Engineer: This site asks a binder to cover exposed aromatic and aliphatic side chains while satisfying the charged groups between them. The target is a gammaproteobacterial Tse2 ADP-ribosyltransferase toxin domain-containing protein.

Target sequence: MKTIENLLISRGQLDRIYVGSLKLYLWRSLHKSSKSRNPFYPDFEEREIRAGVLRAPDVEVVKLENGVEVVKSVLGQGTSLFDRPGAFGESNWTYFEIPEGTEIPNGLIITKDSFNKRFNATHYSISPNYDMPKHQFIQLLDILARNAESRKRLLINV

Starting 90-residue minibinder: SDEIEEILQHMFANGPKGAAMIERQLEHMVERYRREKAAAGASEAILERMEELLERFRRELAEADARGDHDEAVDLLLDALRELNAIYRQ

Computed backbone of the complex, before any changes:
Amino acid sequence: MKTIENLLISRGQLDRIYVGSLKLYLWRSLHKSSKSRNPFYPDFEEREIRAGVLRAPDVEVVKLENGVEVVKSVLGQGTSLFDRPGAFGESNWTYFEIPEGTEIPNGLIITKDSFNKRFNATHYSISPNYDMPKHQFIQLLDILARNAESRKRLLINV
Amino acid sequence: SDEIEEILQHMFANGPKGAAMIERQLEHMVERYRREKAAAGASEAILERMEELLERFRRELAEADARGDHDEAVDLLLDALRELNAIYRQ
Repeated sequence: MKTIENLLISRGQLDRIYVGSLKLYLWRSLHKSSKSRNPFYPDFEEREIRAGVLRAPDVEVVKLENGVEVVKSVLGQGTSLFDRPGAFGESNWTYFEIPEGTEIPNGLIITKDSFNKRFNATHYSISPNYDMPKHQFIQLLDILARNAESRKRLLINV
Repeated sequence: SDEIEEILQHMFANGPKGAAMIERQLEHMVERYRREKAAAGASEAILERMEELLERFRRELAEADARGDHDEAVDLLLDALRELNAIYRQ
């Protein structure tokens, strides 16, 4: 089966693969214009944030003949994360935690992308590990959000 | 200004994107500014300078894209947006 995990393994890039229990602390940077009910949902469509500011979709979605929407599994496409909070300041962005130890549900993969020198942070992506129906991807992201919240609550309530 | 910083934040928050999205960002701004200037009665020369900027940017972006240098492509966008703002303020 073609998966992002197998692609990275075939390239010898094992240090970019995060599955199972997350081995580092990450943050989701969510712009305040987002209307998502779950901060870990990607943008599925292009948005004009305000006049003159476009935001590209985070993933490619293909509609099948039967009407089912499929999210394509592409390395570097997905919900953007960073290895520190506050990369884009506090005025227009909210930062949501994915604590170390959070369980990544089977079917999702987190990948390390690249360091961004302008914002002094490394970019990571939450992606479908293989092509899947959009509703399935959303369900997995809902599970991830619950797992992150549960882990966060455990860490607070010592 | 504030618009340019926000564009950069979204470009980096989306992660590595292809040259097409970088080009689309400048195209969108040029179209908006040309429309505003035309409505304000700006000279054809001002409007032509904005179009010439976009054409030069396309050539420079194609070269950066051929080298696979995403940071260069974003820097080109930043420089183009600054130049566009300078033309717009005339």

Analyst: All structures and binding effects here are computed, with no experimental measurements. The binder's first helix lies against the target's Val53, Phe88 and Trp93, and its second against the target's Gly52 and Leu54. Each round is compared with the parent, the best design so far.

Engineer: Mutate the binder's glutamate 3 to methionine, phenylalanine 12 to histidine and asparagine 14 to serine. How does that stack up?

Analyst: Ahead in predicted binding, so it becomes the parent. In the first helix, His12 gives up phenylalanine's packing on the target's Phe88 and Arg118 but hydrogen-bonds to Asn116. Ser14 trades bonds with the target's Ala56 and Asp58 for bonds with Arg55 and Ser80. Met3 loses a salt bridge to the target's Arg50. The new polar pairings may outweigh that loss.

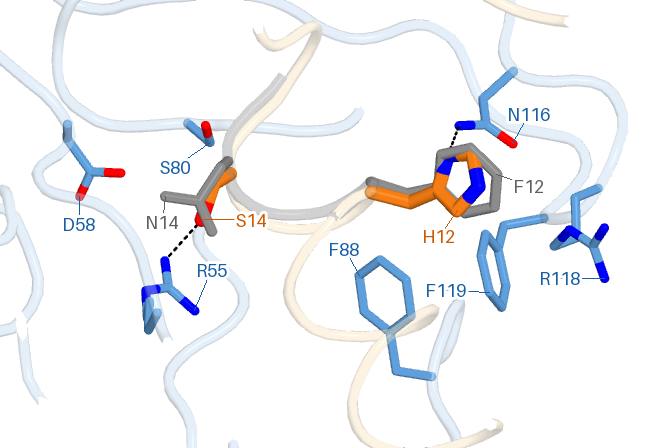
Phenylalanine 12 to histidine and asparagine 14 to serine near the target's Arg55, Ser80 and Asn116, with old side chains gray, new ones orange and target residues blue. The close-ups each come from a single predicted structure, whose polar contacts are dashed; the text counts only contacts that most of the models share.

Engineer: Evaluate glutamine 9 to histidine, alanine 13 to lysine, glycine 15 to glutamate and lysine 17 to phenylalanine.

Analyst: A far worse binder, by prediction, in a different pose. His9 loses glutamine's hydrogen bond to the target's Trp93, and Lys13 leaves the Phe88 and Trp93 surface that alanine covered, perhaps because it is too long and charged. In the loop, Glu15 pairs with the target's Arg55 and Phe17 rests against it, apparently without compensating.

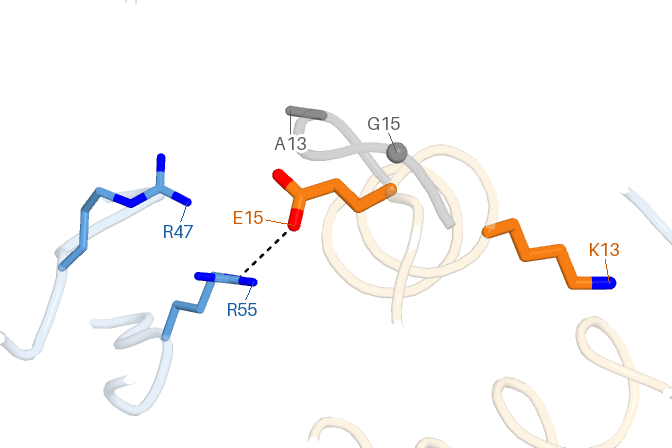
Alanine 13 to lysine and glycine 15 to glutamate with the target's Arg47 and Arg55, the old binder overlaid on the new pose.

Engineer: In what direction, if any, would serine 14 to asparagine, arginine 24 to lysine and arginine 32 to asparagine move binding?

Analyst: Sharply downward in the model. Asn14 regains its original contacts at the expense of serine's. In the second helix, Lys24 preserves the salt bridge to the target's Glu46, while the shorter Asn32 only grazes the target's Ala51. Positions 14 and 32 are thus the likelier causes.

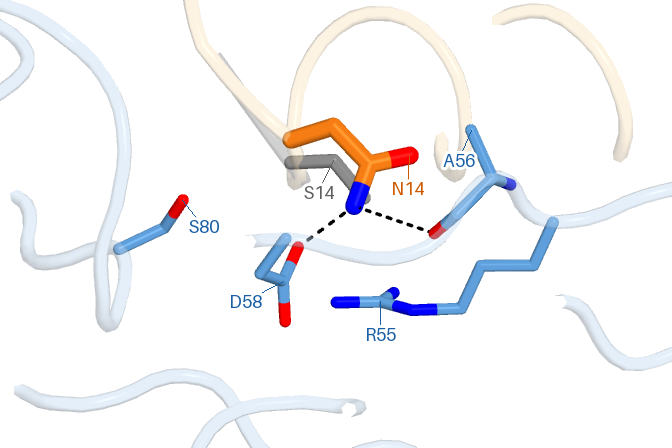
Serine 14 to asparagine beside the target's Arg55, Ala56, Asp58 and Ser80.

Engineer: Which way do methionine 3 to phenylalanine, glutamate 6 to aspartate and arginine 24 to methionine push binding?

Analyst: Steeply downward, the prediction says, with no reliable placement of the binder. The parent's Glu6 and Arg24 form salt bridges with the target's Arg50 and Glu46. Aspartate may fall short, methionine has no charge, and Phe3 adds bulk at a marginal contact, but these explanations are guesses.

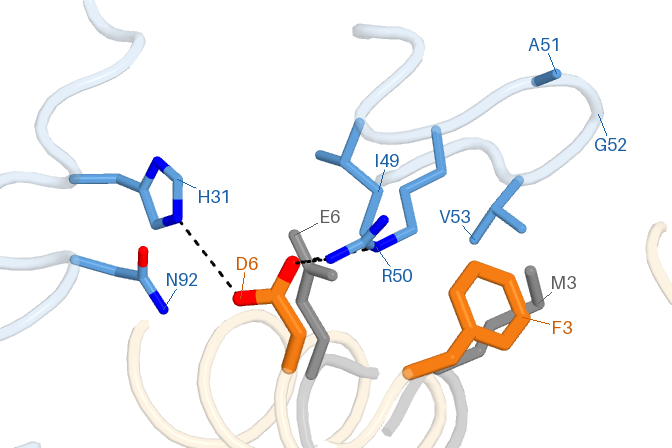
Glutamate 6 to aspartate and methionine 3 to phenylalanine near the target's Arg50 and Val53.

Engineer: Identify the impact of isoleucine 7 to tyrosine, glycine 15 to alanine and histidine 28 to phenylalanine.

Analyst: Predicted binding strength decreases greatly, and the pose is uncertain. Tyrosine may crowd the target's Val53, where Ile7 sits. Phenylalanine cannot reproduce His28's hydrogen bond to the target's Glu48. Ala15 alters a loop whose backbone bonds to the target.

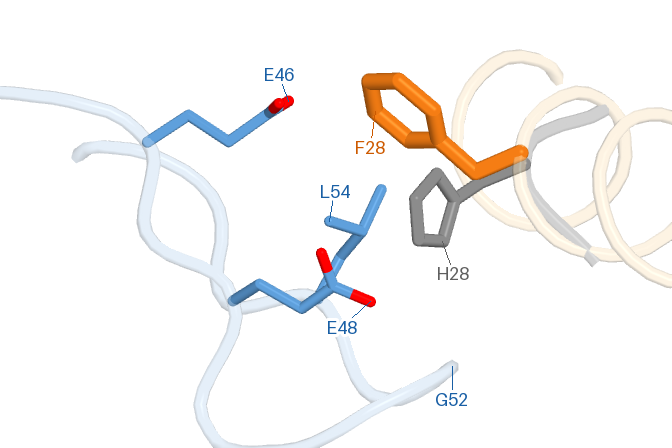
Histidine 28 to phenylalanine near the target's Glu48, Gly52 and Leu54, the variant overlaid on the parent's pose.

Engineer: How would you describe the impact of isoleucine 7 to valine, methionine 11 to leucine and arginine 32 to valine?

Analyst: Positive, as modelled, and all three carry forward. Val7 still touches the target's Val53, and position 11 makes no steady contact either way. Val32 covers the target's Gly52 as well as Ala51, suggesting that a compact nonpolar group suits this small-residue loop. The binder's Leu8 also gains packing against the target's Arg118.

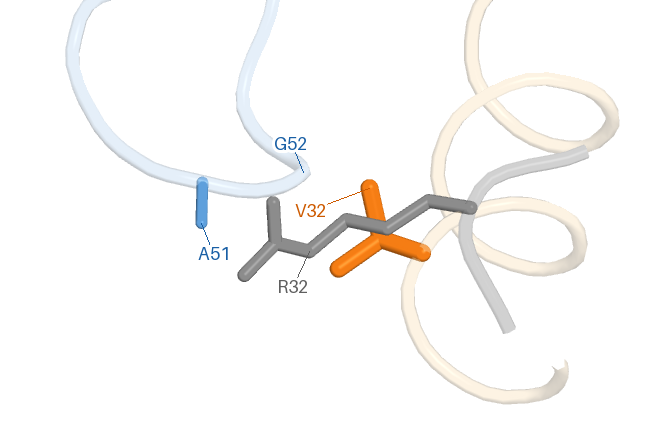
Arginine 32 to valine beside the target's Ala51 and Gly52.

Engineer: How do glutamate 6 to glutamine, glycine 15 to valine and valine 32 to alanine compare with that parent?

Analyst: Far behind in computed binding. Neutral Gln6 loses the salt bridge to the target's Arg50, although the binder's Asp2 picks one up. Val15 exchanges a backbone bond to the target's Ser80 for packing on Gly76 and Gln77. Ala32 seems too short to cover the target's Ala51.

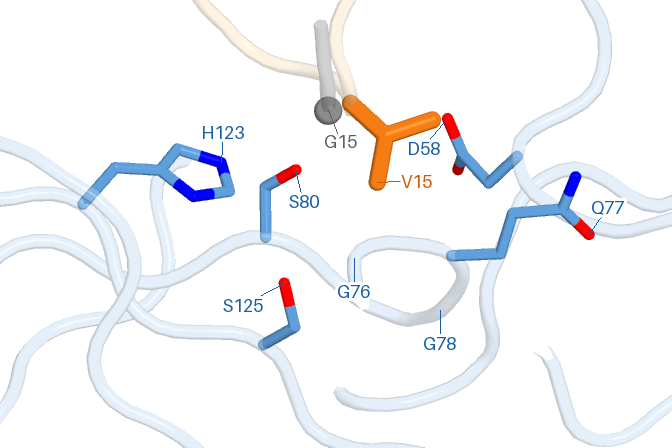
Glycine 15 to valine near the target's Gly76, Gln77 and Ser80.

Engineer: Methionine 3 to leucine, valine 7 to alanine and valine 32 to isoleucine: better, worse or equivalent?

Analyst: Much worse, the model indicates. Leu3 gains contact with the target's Arg50 and Val53, but Ala7 only brushes Val53, and Ile32 keeps Ala51 while losing Gly52. Thinner nonpolar coverage at 7 and 32 could explain it.

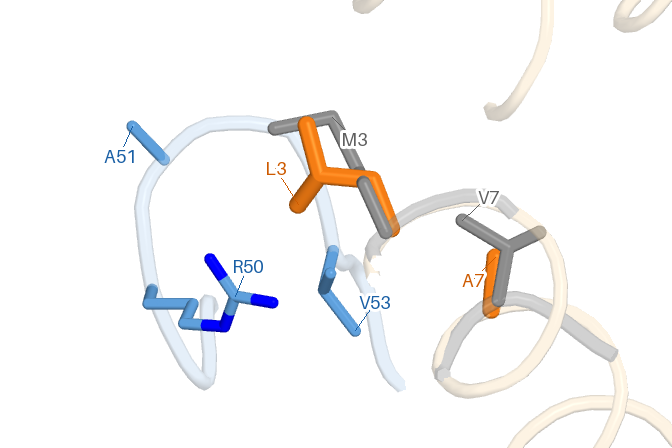
Methionine 3 to leucine and valine 7 to alanine near the target's Arg50, Ala51 and Val53.

Engineer: Where would alanine 13 to leucine, serine 14 to alanine, lysine 17 to proline and glutamine 25 to serine move binding?

Analyst: Far downward in the prediction, leaving no trustworthy pose. Leucine may overfill Ala13's space against the target's Phe88 and Trp93, and serine may not reach the Gly52 and Leu54 backbone that Gln25 bonds to. Ala14 drops a hydroxyl with little contact in this parent. Pro17 constrains the loop and removes a lysine touching the target's Ala56 and Pro57.

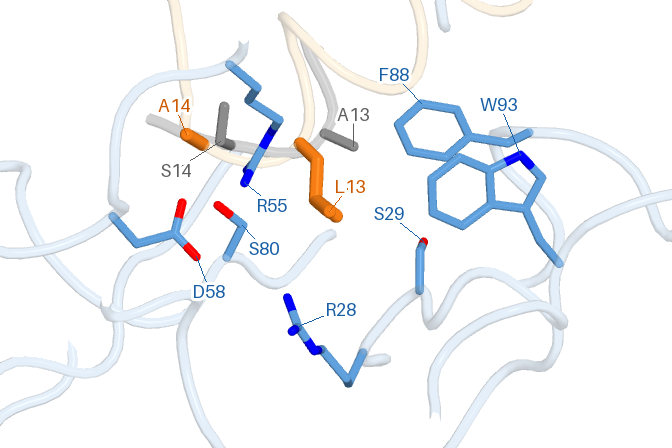
Alanine 13 to leucine and serine 14 to alanine near the target's Arg55, Phe88 and Trp93.

Engineer: In which direction do leucine 8 to lysine, arginine 24 to tyrosine and glutamine 25 to glutamate push binding?

Analyst: Strongly downward, as computed, with no dependable pose. Each is chemically suspect: Lys8 would bring positive charge to the target's Arg118, Tyr24 cannot form a salt bridge with the target's Glu46, and Glu25 lacks glutamine's ability to donate hydrogen bonds to the target's backbone.

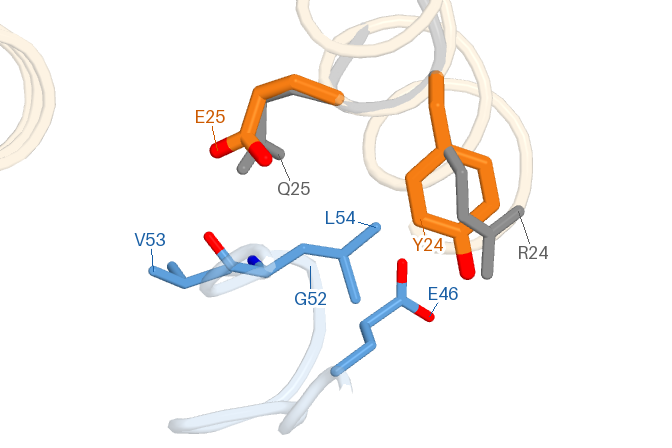
Arginine 24 to tyrosine and glutamine 25 to glutamate near the target's Glu46, Gly52 and Leu54, the variant overlaid on the parent's pose.

Engineer: What impact do histidine 12 to phenylalanine, alanine 13 to lysine, serine 14 to aspartate and histidine 28 to tyrosine have?

Analyst: Expected binding strength falls greatly, and the pose changes. Phe12 loses the bond to the target's Asn116. Lys13 again leaves the aromatic patch, landing near the target's like-charged Arg47. Asp14 pairs with the target's Arg55, and Tyr28 bonds to Glu46 instead of Glu48. Both rearranged complexes share Lys13, which implicates it without isolating it.

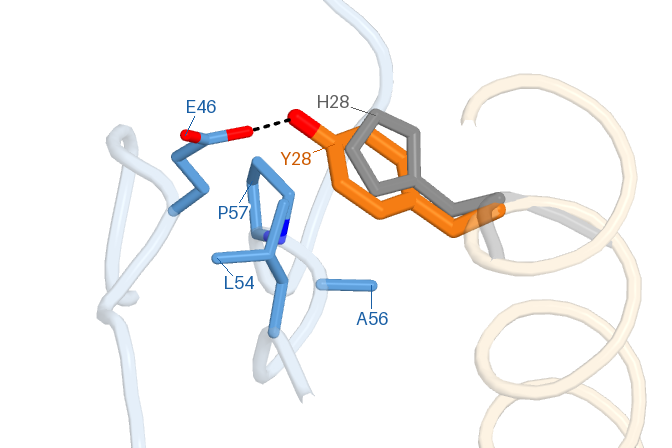
Histidine 28 to tyrosine near the target's Glu46, Leu54, Ala56 and Pro57, the old binder overlaid on the new pose.

Engineer: Describe the effect of methionine 3 to leucine, glutamate 5 to valine and valine 32 to leucine.

Analyst: Negative, according to the model. Leu3 meets the target's Val53, while Val5 loses a faint contact with Phe119. Leu32, like isoleucine, misses the target's Gly52. The binder's His10 also loses its hydrogen bond to the target's His31, and either of those last losses could matter.

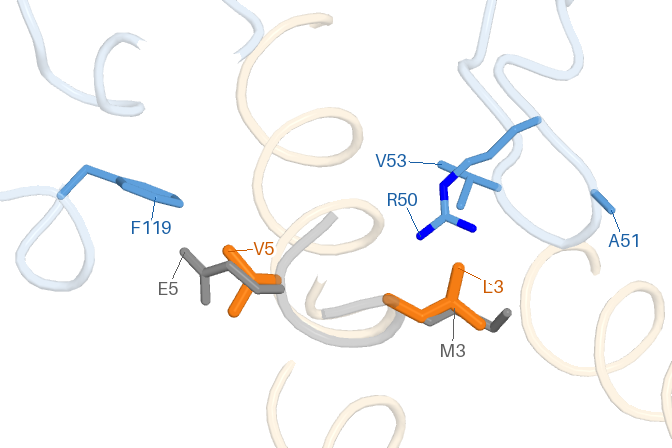
Methionine 3 to leucine and glutamate 5 to valine near the target's Arg50, Val53 and Phe119.

Engineer: How do glycine 18 to arginine, leucine 26 to methionine, tyrosine 33 to methionine and histidine 70 to glutamate stack up?

Analyst: Ahead in predicted binding, giving a new parent. Direct contacts explain little: Arg18 skims the target's Gln77, and the others make no steady contact before or after. However, the binder's Ala13 backbone and Ser14 gain bonds to the target's Arg55, and the binder's Pro16 settles against the target's Gly76. The loop may be better seated.

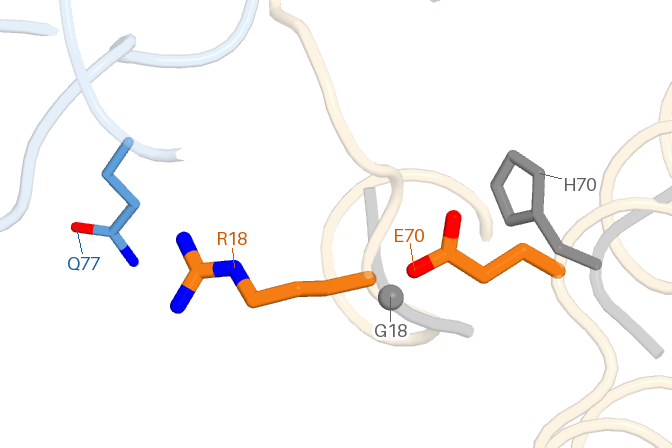
Glycine 18 to arginine and histidine 70 to glutamate, with the target's Gln77.

Engineer: Evaluate glycine 15 to serine, aspartate 71 to glutamate and glutamate 72 to arginine.

Analyst: About equivalent in the prediction, so the parent stays. Ser15 keeps the backbone bond to the target's Ser80 and adds bonds to Asp58. In the fourth helix, Glu71 gains a salt bridge to the target's Lys117, while Arg72 stays clear. The binder's Ser14 loses its bond to the target's Arg55, possibly cancelling the gains.

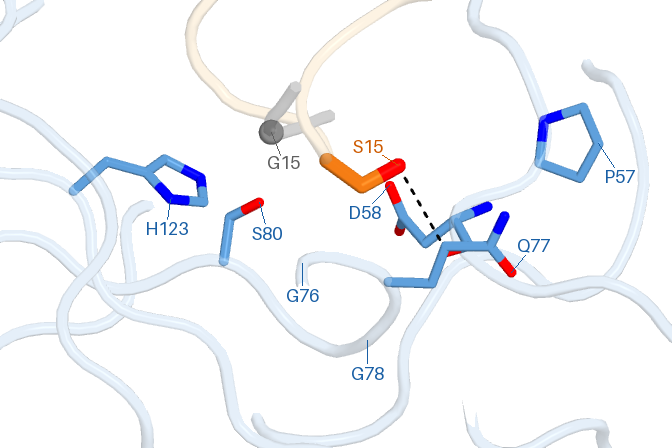
Glycine 15 to serine near the target's Asp58, Gln77 and Ser80.

Engineer: Would glycine 15 to serine, proline 16 to glycine and glutamate 52 to arginine move binding?

Analyst: Predicted binding stays roughly put, as does the parent. Ser15 bonds to the target's Asp58, Gly78 and Ser80, and Gly16 replaces proline's packing on Gly76 with a backbone bond. The binder's Arg52, in the third helix, makes no steady contact. Ser14 again lets go of the target's Arg55, so this looks like an even exchange.

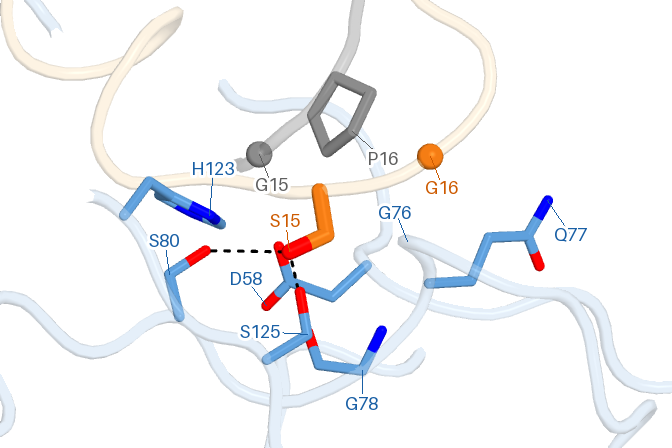
Glycine 15 to serine and proline 16 to glycine near the target's Asp58, Gly76, Gly78 and Ser80.

Engineer: Which way do serine 14 to phenylalanine, arginine 18 to alanine and valine 32 to serine push binding?

Analyst: Downward, as modelled. Phe14 lies against the target's Ala56, Pro57 and Asp58 but sacrifices serine's hydrogen bonds to Arg55 and Asp58. Its bulk may be why the binder's Ala13 leaves the target's Phe88 and Trp93. Ala18 loses a faint contact, and Ser32 scarcely reaches the target's Ala51 and Gly52.

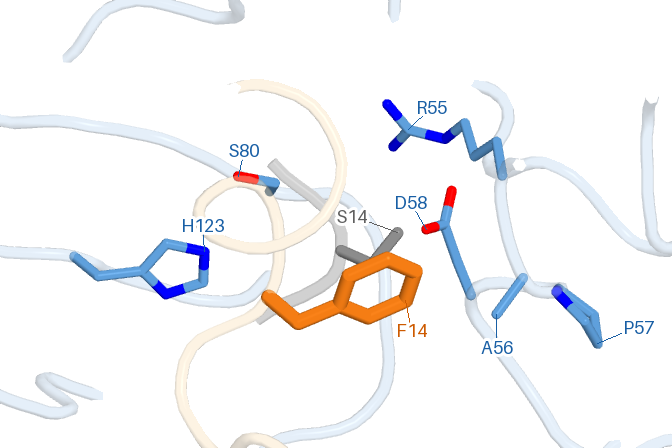
Serine 14 to phenylalanine near the target's Arg55, Ala56, Pro57 and Asp58.

Engineer: Which design comes out best overall?

Analyst: The one carrying Met3, Val7, Leu11, His12, Ser14, Arg18, Met26, Val32, Met33 and Glu70. It is predicted to bind far better than the start, with a confidently modelled interface.

Its sequence is: SDMIEEVLQHLHASGPKRAAMIERQMEHMVEVMRREKAAAGASEAILERMEELLERFRRELAEADARGDEDEAVDLLLDALRELNAIYRQ

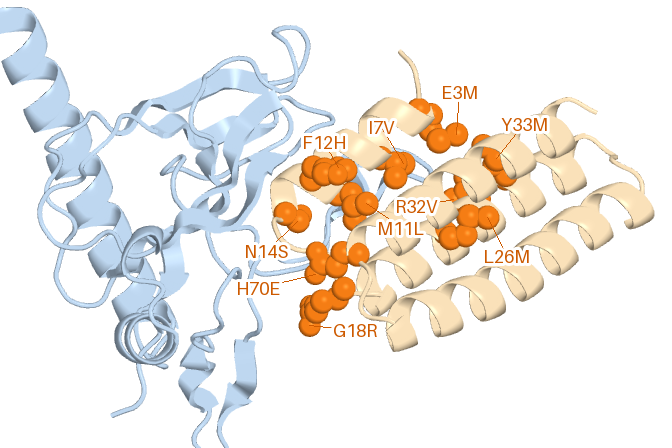
The whole final complex, with the target pale blue, the binder pale orange and side chains that differ from the start as orange spheres.

Engineer: What does this target want from a binder?

Analyst: Mutations came in groups, so individual preferences are inferences. On the binder's first helix, the predictions favor Glu6 opposite the target's Arg50, a medium aliphatic residue at 7 against Val53, and Leu8 against Arg118. They favor Gln9, His10 and a small Ala13 around the target's Trp93, with His12 bonding to Asn116 and Ser14 to Arg55 and Asp58. Loop position 15 accepts glycine or serine.

On the second helix, they favor a positive charge at 24 for the target's Glu46, a donor such as Gln25 for the exposed backbone, His28 for Glu48, and compact Val32 over Ala51 and Gly52. They disfavor bulk at 13 and 14, shortening or neutralizing Glu6, uncharged residues at 24, and extra contacts gained by giving up the original pose.